Researcher: The target is the phosphocarrier protein HPr from Clostridia: MIERSFILKDEMGLHARPAAMLMVRMLHVSSSVEIICGDRRADGKDVMSIMAMNTVAGDEVTFRIDGPDEDAAMKEVESVLAADA

The starting design is a 79-residue minibinder: SVRRNKAQLEALIKELKRVLQKLKNQGKYPNIVKALEKIVKRLEKEIKESVAEGNEEAMRELIRIISALIEIIRNMVAQ

Predicted starting complex, target first:
């Protein structure tokens, strides 16, 4: 299990297109993906869960990834979030 | 309007099901298709709830999400 935090730079946070892209990318990995923002939690493989967090630019989100491909999955997360910057 | 957004959501969910069926027929991503089928069912529930409540902001958010998913799945089909 690994954890890493990111500051969201997209002005709408993890909404619509970024959330859909993140979910689809995470559906390709074996590891479980949890997203944490304050007291809110989301399943990174569920776009509705991600959207329900109602994040905005400037929010700090923590990805908790646990599984056999957790390192590669975290790099995918970095790639998705950097593309939205 | 609620009426316009409802019509758009009905068309979008139908298109999402259509492109997901295409992805399923390819056989390349069976586990992803299974997960997306569950997500489609949840989206249908959310559509019904937002329409019943007349919640235009929720409907507009659903329009954006479903539109994005259609585009992403179309790209997967094309690969």
């Amino acid at each position: 299990m690994i954890e890493r935090s990111f500051i969201l730079k997209d002005e709408m946070g993890l909404h619509a297109r970024p959330a859909a892209m993140l979910m689809v990318r995470m559906l390709h990995v074996s590891s479980s993906v949890e997203i944490i923002c304050g007291d809110r939690r989301a399943d990174g493989k569920d776009v509705m869960s991600i959207m329900a967090m109602n994040t905005v630019a400037g929010d700090e989100v923590t990805f908790r990834i646990d599984g056999p491909d957790e390192d590669a999955a975290m790099k995918e997360v970095e790639s998705v979030l950097a593309a939205d910057a | 309007s609620v009426r316009r957004n409802k019509a758009q959501l009905e068309a979008l969910i139908k298109e999402l099901k259509r492109v997901l069926q295409k992805l399923k027929n390819q056989g390349k991503y069976p586990n992803i298709v299974k997960a997306l089928e569950k997500i489609v069912k949840r989206l249908e529930k959310e559509i019904k709830e937002s329409v019943a409540e007349g919640n235009e902001e929720a409907m507009r958010e659903l329009i954006r999400i479903i539109s994005a998913l259609i585009e992403i799945i179309r790209n997967m089909v094309a690969q």

Modeller: All structures and outcomes here are computed predictions, with no binding measurements behind them.

Researcher: The first candidate is R42E, in the binder's second helix, where Arg42 forms a salt bridge with the target's Asp46. Is it predicted to hold onto HPr as well as the starting design?

Modeller: No, far less well, so the start remains the incumbent. The variant cannot be placed reliably on the target. Reversing the charge probably turns attraction to Asp46 into repulsion.

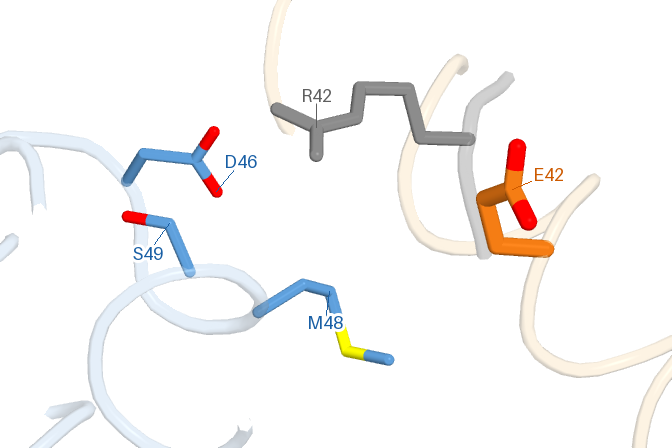
R42E beside target Asp46, Met48 and Ser49, with the old side chain gray, the new one orange and target residues blue. Each close-up shows one of several predicted models, with close polar atoms joined by dashes; the description keeps to bonds found in a majority of the models.

Researcher: In the binder's third helix, Ile65 rests against target Val47 and Met51. Does I65L reduce the predicted affinity?

Modeller: No, it raises it greatly, and this becomes the incumbent. Leu65 meets the same residues, so the partners alone don't explain the gain. Leucine branches farther from the backbone than isoleucine, which may suit both the helix and this nonpolar patch.

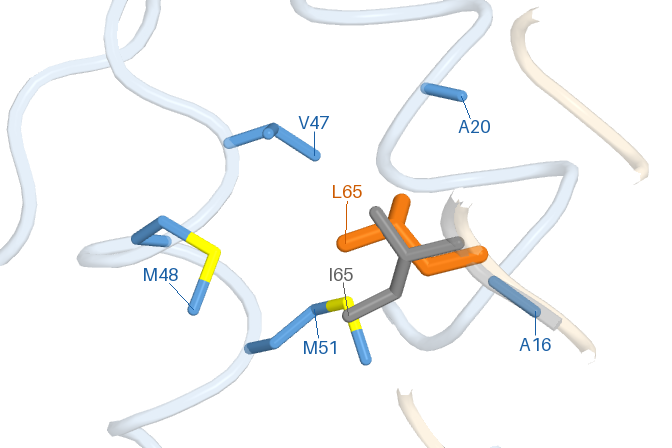
I65L among target Ala16, Ala20, Val47, Met48 and Met51.

Researcher: In that design, binder Leu36 contacts target Met23 and Leu27, while binder Arg42 lies against target Met48. Up, down, or flat: modelled binding after L36I/R42M?

Modeller: Far down. Ile36 only grazes its partners, while Met42 keeps the Met48 contact. Looser packing or the loss of a positive charge near target Asp46 could be responsible, but the pair doesn't separate them.

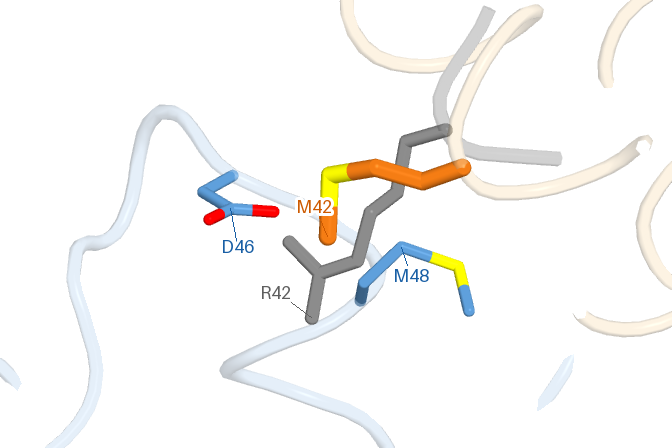
R42M with target Asp46 and Met48.

Researcher: Binder Ala35 sits against target Leu27, and binder Leu62 just brushes target Met48. Is A35Y/L62V expected to hold on as well as the incumbent?

Modeller: No, much less well. Tyr35 reaches target Met23, Leu27 and Lys45, and hydrogen-bonds to the Lys45 backbone. However, Val62 has no lasting contact, and binder Leu36 loses Leu27. The added contacts may come at the expense of existing packing, though either edit could be the cause.

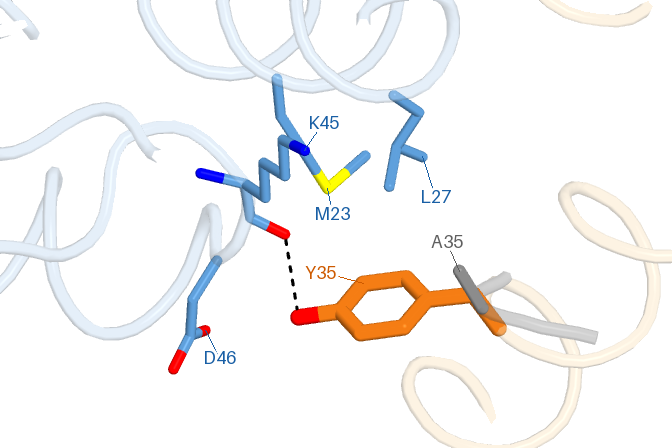
A35Y with target Met23, Leu27, Lys45 and Asp46.

Researcher: Arg64, in the binder's third helix, makes only glancing contact with target Ala16. Does R64E reduce the computed affinity?

Modeller: Yes, it reduces it. Glu64 touches Ala16 just as lightly, so the contacts don't explain the drop. A longer-range effect of the reversed charge is possible.

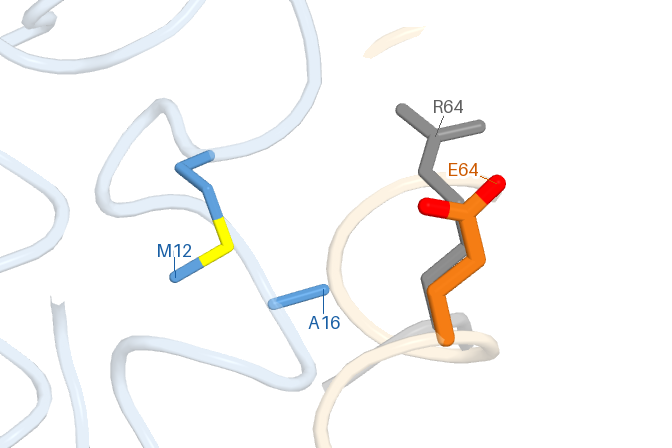
R64E near target Met12 and Ala16.

Researcher: Binder Glu46 leans on target Met48, and binder Glu61 skims target His15 and Met51. Does predicted binding go up, down, or stay flat with E46K/E61T?

Modeller: Up, and both edits join I65L in the incumbent. Lys46 still lies against Met48, and Thr61 skims only Met51. Making the binder less negative may ease its approach to the area around target Asp46, but no new salt bridge appears and neither edit can be credited alone.

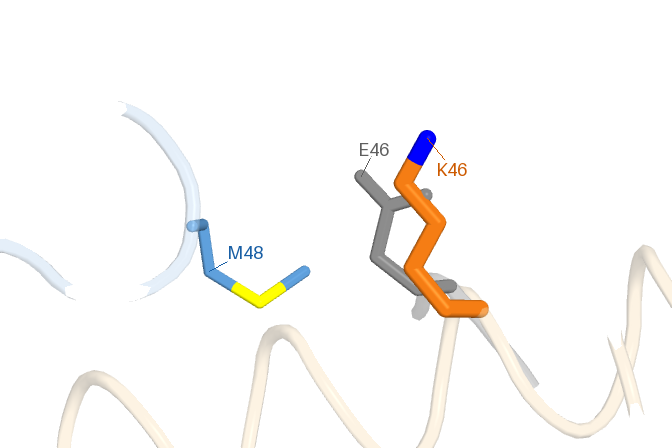
E46K beside target Met48.

Researcher: Tyr29, in a binder loop, contacts target His28. Binder Arg42 now both pairs with target Asp46 and touches target Met48. Does Y29T/R42L keep the incumbent's modelled grip?

Modeller: No, it holds on far less well. Neither new side chain stays in contact with HPr, and binder Leu36 loses target Met23. Removing the aromatic contact, the salt bridge, or both plausibly accounts for it.

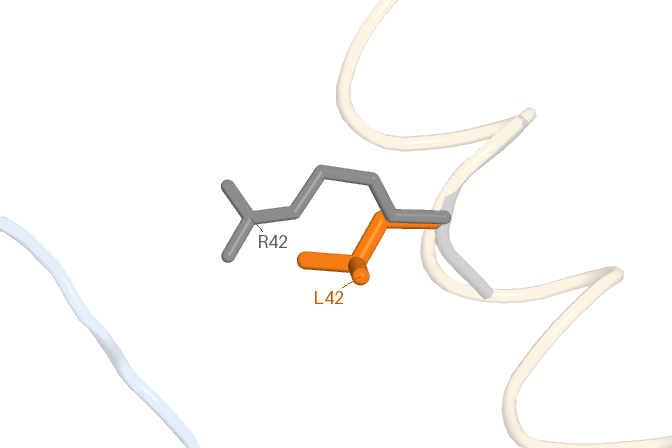
R42L, with the old binder laid onto the new pose and no target residue close enough to draw.

Researcher: Binder Ile32 meets target Leu27 and His28, while binder Ile72 covers target Ala20, Met21 and Val24. Does I32L/I72R lower the expected affinity?

Modeller: Yes, sharply. No dependable bound arrangement emerges, so the new contacts are unknown. Putting charged arginine on a nonpolar patch is a likely cost, though Leu32 may contribute.

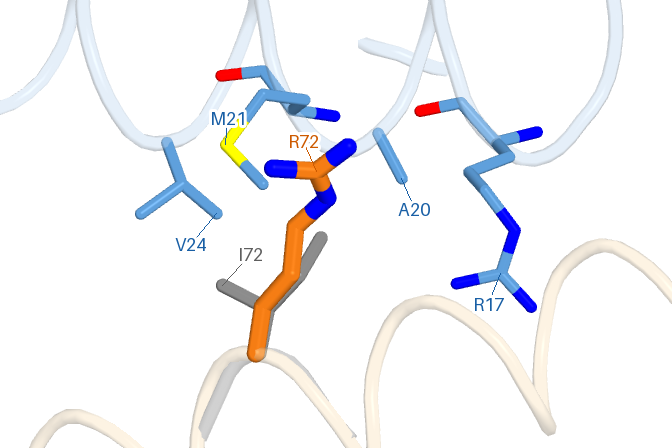
I72R, with the variant laid onto the earlier design's pose, beside target Arg17, Ala20, Met21 and Val24.

Researcher: Glu57, in the binder's third helix, has no consistent contact with HPr. Up, down, or flat: computed binding after E57G?

Modeller: About flat, and the incumbent keeps Glu57. Gly57 doesn't engage the target either. Glycine generally destabilizes helices, but this position away from the interface appears to tolerate it.

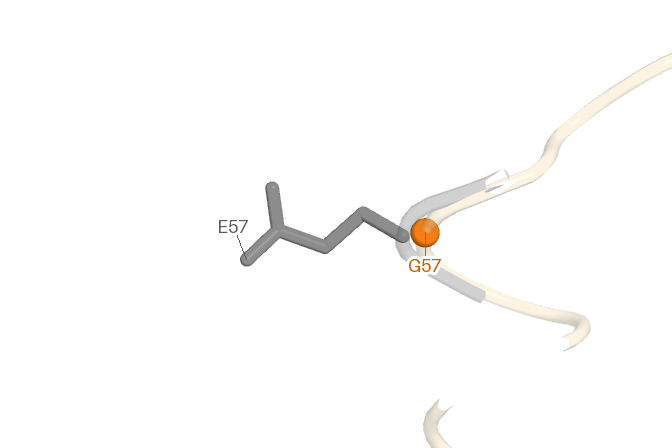
E57G, with no target residue near enough to show.

Researcher: A35L/I72V changes the alanine against target Leu27 and the isoleucine over target Ala20, Met21 and Val24. Is this candidate predicted to hold on as well as before?

Modeller: No, much less well. Leu35 and Val72 keep those same partners, which leaves the loss unexplained by contacts alone. Leucine might crowd its site, or the smaller valine might cover its patch less completely.

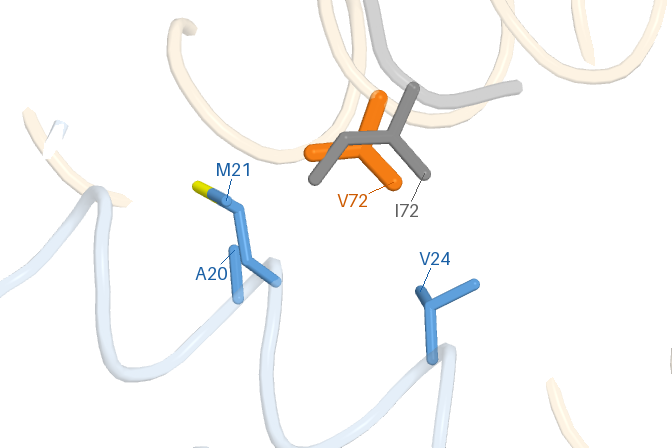
I72V against target Ala20, Met21 and Val24.

Researcher: Binder Ile39 contacts target Met23, and binder Met76 lightly touches target Val24 and His28. Does I39L/M76V reduce the modelled affinity?

Modeller: No, it raises it, and both edits enter the incumbent. From the second helix, Leu39 reaches target Val47 and Met48 as well as Met23, while Val76 only brushes Val24. Leucine spanning these nonpolar residues is a plausible reason, although its effect isn't isolated from that of M76V.

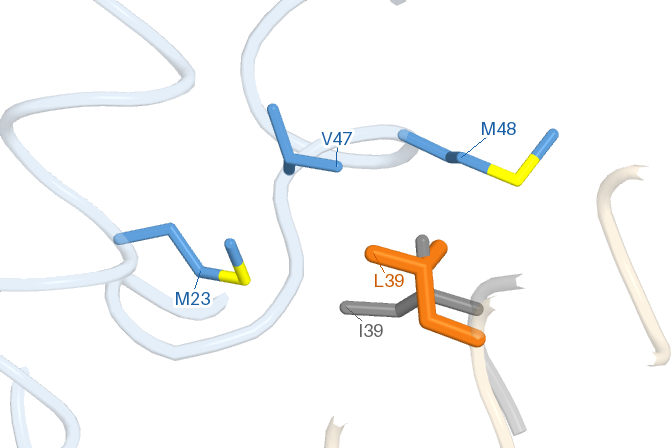
I39L with target Met23, Val47 and Met48.

Researcher: Ile32, in the binder's second helix, rests on target Leu27 and His28. Is predicted binding up, down, or flat after I32W?

Modeller: Down by a large margin. Trp32 keeps both partners and adds target Val24, but binder Leu36 loses Leu27. The bulky ring may prop the helix away from the target.

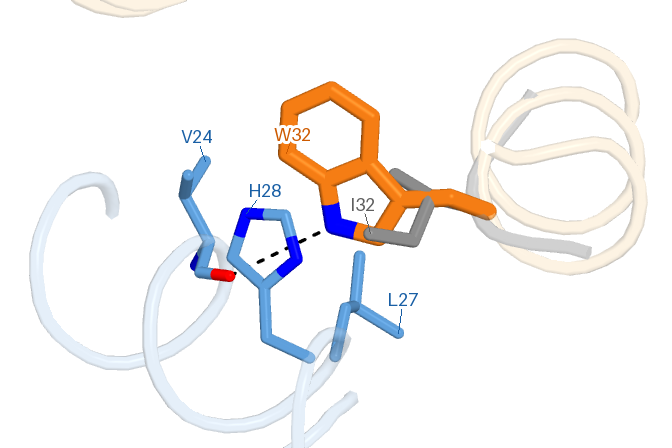
I32W beside target Val24, Leu27 and His28.

Researcher: Binder Leu65 sits on target Val47 and Met51, and binder Glu71 forms a salt bridge with target Arg17. Is L65T/E71D expected to hold on as firmly as the incumbent?

Modeller: No, far less firmly, and its position on HPr is uncertain. Threonine is smaller and more polar than leucine, and aspartate has less reach than glutamate, so the packing, the salt bridge or both may suffer.

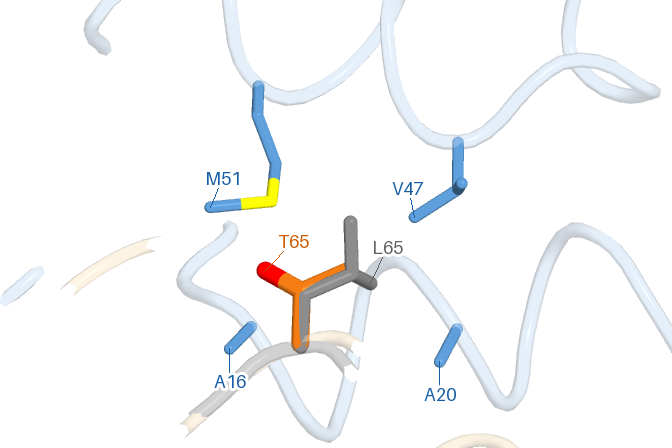
L65T with target Ala16, Ala20, Val47 and Met51.

Researcher: Binder Leu39 spans target Met23, Val47 and Met48. Does L39V reduce the predicted affinity?

Modeller: Yes, it does. Val39 scarcely reaches Met23 and Val47, and no longer meets Met48. This single edit suggests that the position needs leucine's length to fill the space between them.

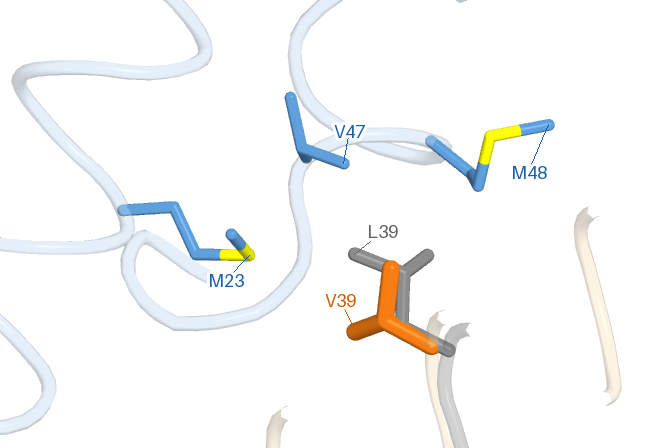
L39V facing target Met23, Val47 and Met48.

Researcher: Binder Ala35 lies against target Leu27. Up, down, or flat: modelled binding after A35S?

Modeller: Essentially flat, so Ala35 stays. Ser35 maintains the Leu27 contact, though binder Leu39 loses target Met23. Serine is probably small enough to fit, whereas both candidates with larger residues here fare badly, each alongside another edit.

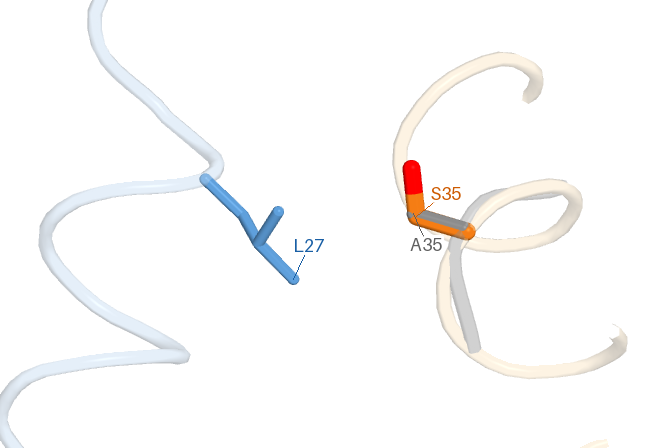
A35S next to target Leu27.

Researcher: I32Y replaces the isoleucine that touches target Leu27 and His28. In the prediction, does it still hold on as well?

Modeller: No, far less well. Like tryptophan, Tyr32 retains those partners and gains target Val24. Both rings seem a poor match for the shape of this site, and touching more residues need not mean fitting better.

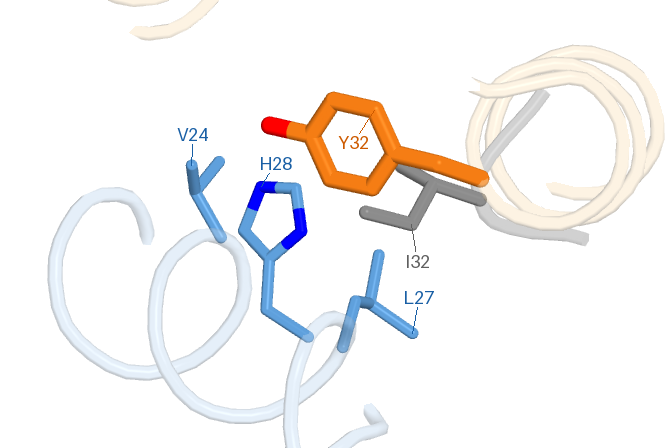
I32Y with target Val24, Leu27 and His28.

Researcher: Binder Leu36 contacts target Leu27, and binder Ala68 lies against target Arg17. Does L36A/A68E lower the computed affinity?

Modeller: Yes, greatly. Glu68 touches target Ala16 and Arg17 and forms a salt bridge with the arginine, but Ala36 falls out of contact. The new bridge may not repay the lost hydrophobic packing, or glutamate may itself fit poorly.

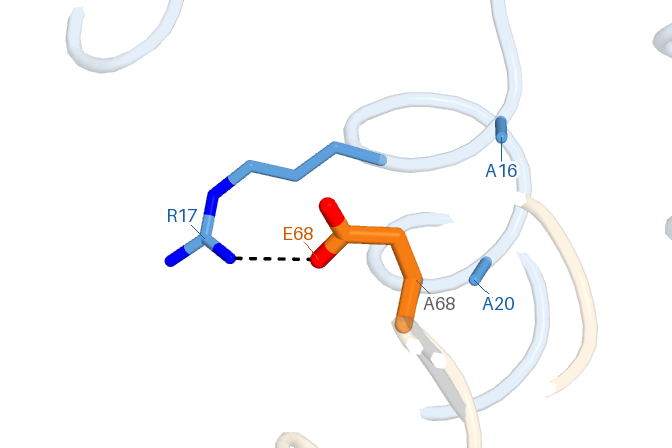
A68E near target Ala16, Arg17 and Ala20.

Researcher: L39W/I72F alters the leucine on target Met23, Val47 and Met48, and the isoleucine on target Ala20, Met21 and Val24. Up, down, or flat for predicted binding?

Modeller: Steeply down, with no trustworthy placement from which to read contacts. Both replacements are hydrophobic, so excess bulk at one or both sites is the likely problem.

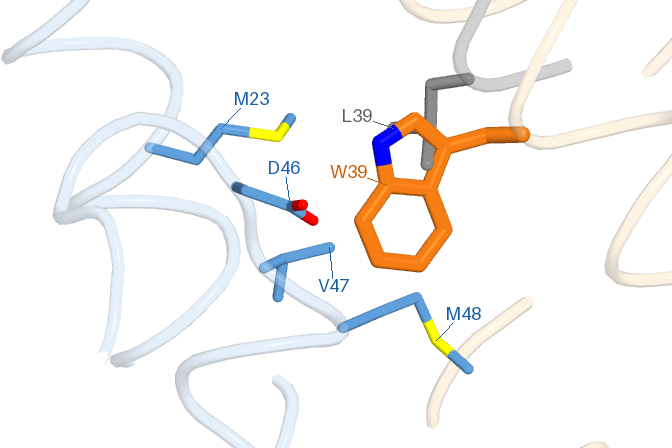
L39W with target Met23, Asp46, Val47 and Met48.

Researcher: Which design ranks best overall?

Modeller: The one carrying I39L/E46K/E61T/I65L/M76V. It is predicted to bind far better than the start, with a confidently modelled interface. Its sequence is: SVRRNKAQLEALIKELKRVLQKLKNQGKYPNIVKALEKLVKRLEKKIKESVAEGNEEAMRTLIRLISALIEIIRNVVAQ

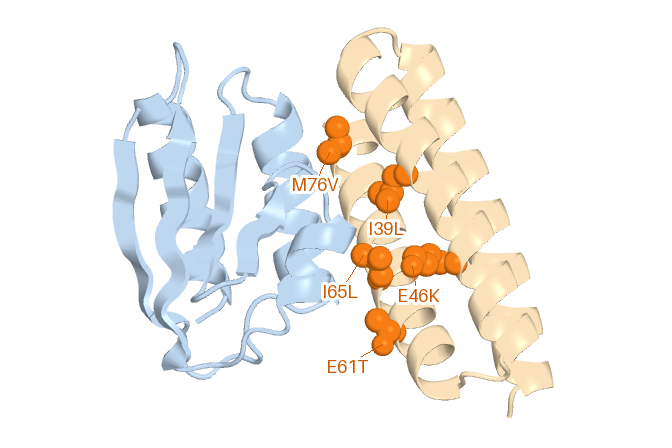
The whole final complex, with the target pale blue, the binder pale orange and side chains that differ from the start as orange spheres.

Researcher: What does this target want from a binder?

Modeller: The predictions favor medium-sized aliphatic side chains along the binder's second and third helices. The clearest case is Leu65 on target Val47 and Met51, where it far outperforms isoleucine. Binder Leu39 spans target Met23, Val47 and Met48, where valine falls short. Binder Ile32 suits target Leu27 and His28 much better than tryptophan or tyrosine does.

They also favor keeping binder Leu36 on target Leu27, binder Ile72 on target Ala20, Met21 and Val24, and binder Tyr29 on target His28, though that evidence comes from paired edits. Binder position 35 does well with a small residue, alanine or serine. Binder Leu43, Ala68 and Leu69 complete the packing on target Met48, Arg17 and Ala20 respectively, with their individual importance untested.

Around that core, the favored design pairs opposite charges: binder Arg42 with target Asp46, and binder Glu71 with target Arg17. Binder Lys46 and Thr61 are together preferred to glutamates. The predictions argue against glutamate at binder positions 42 and 64 and, less directly, against shrinking the core side chains, making them polar or enlarging them into aromatic rings. They reward a close fit more consistently than an extra contact.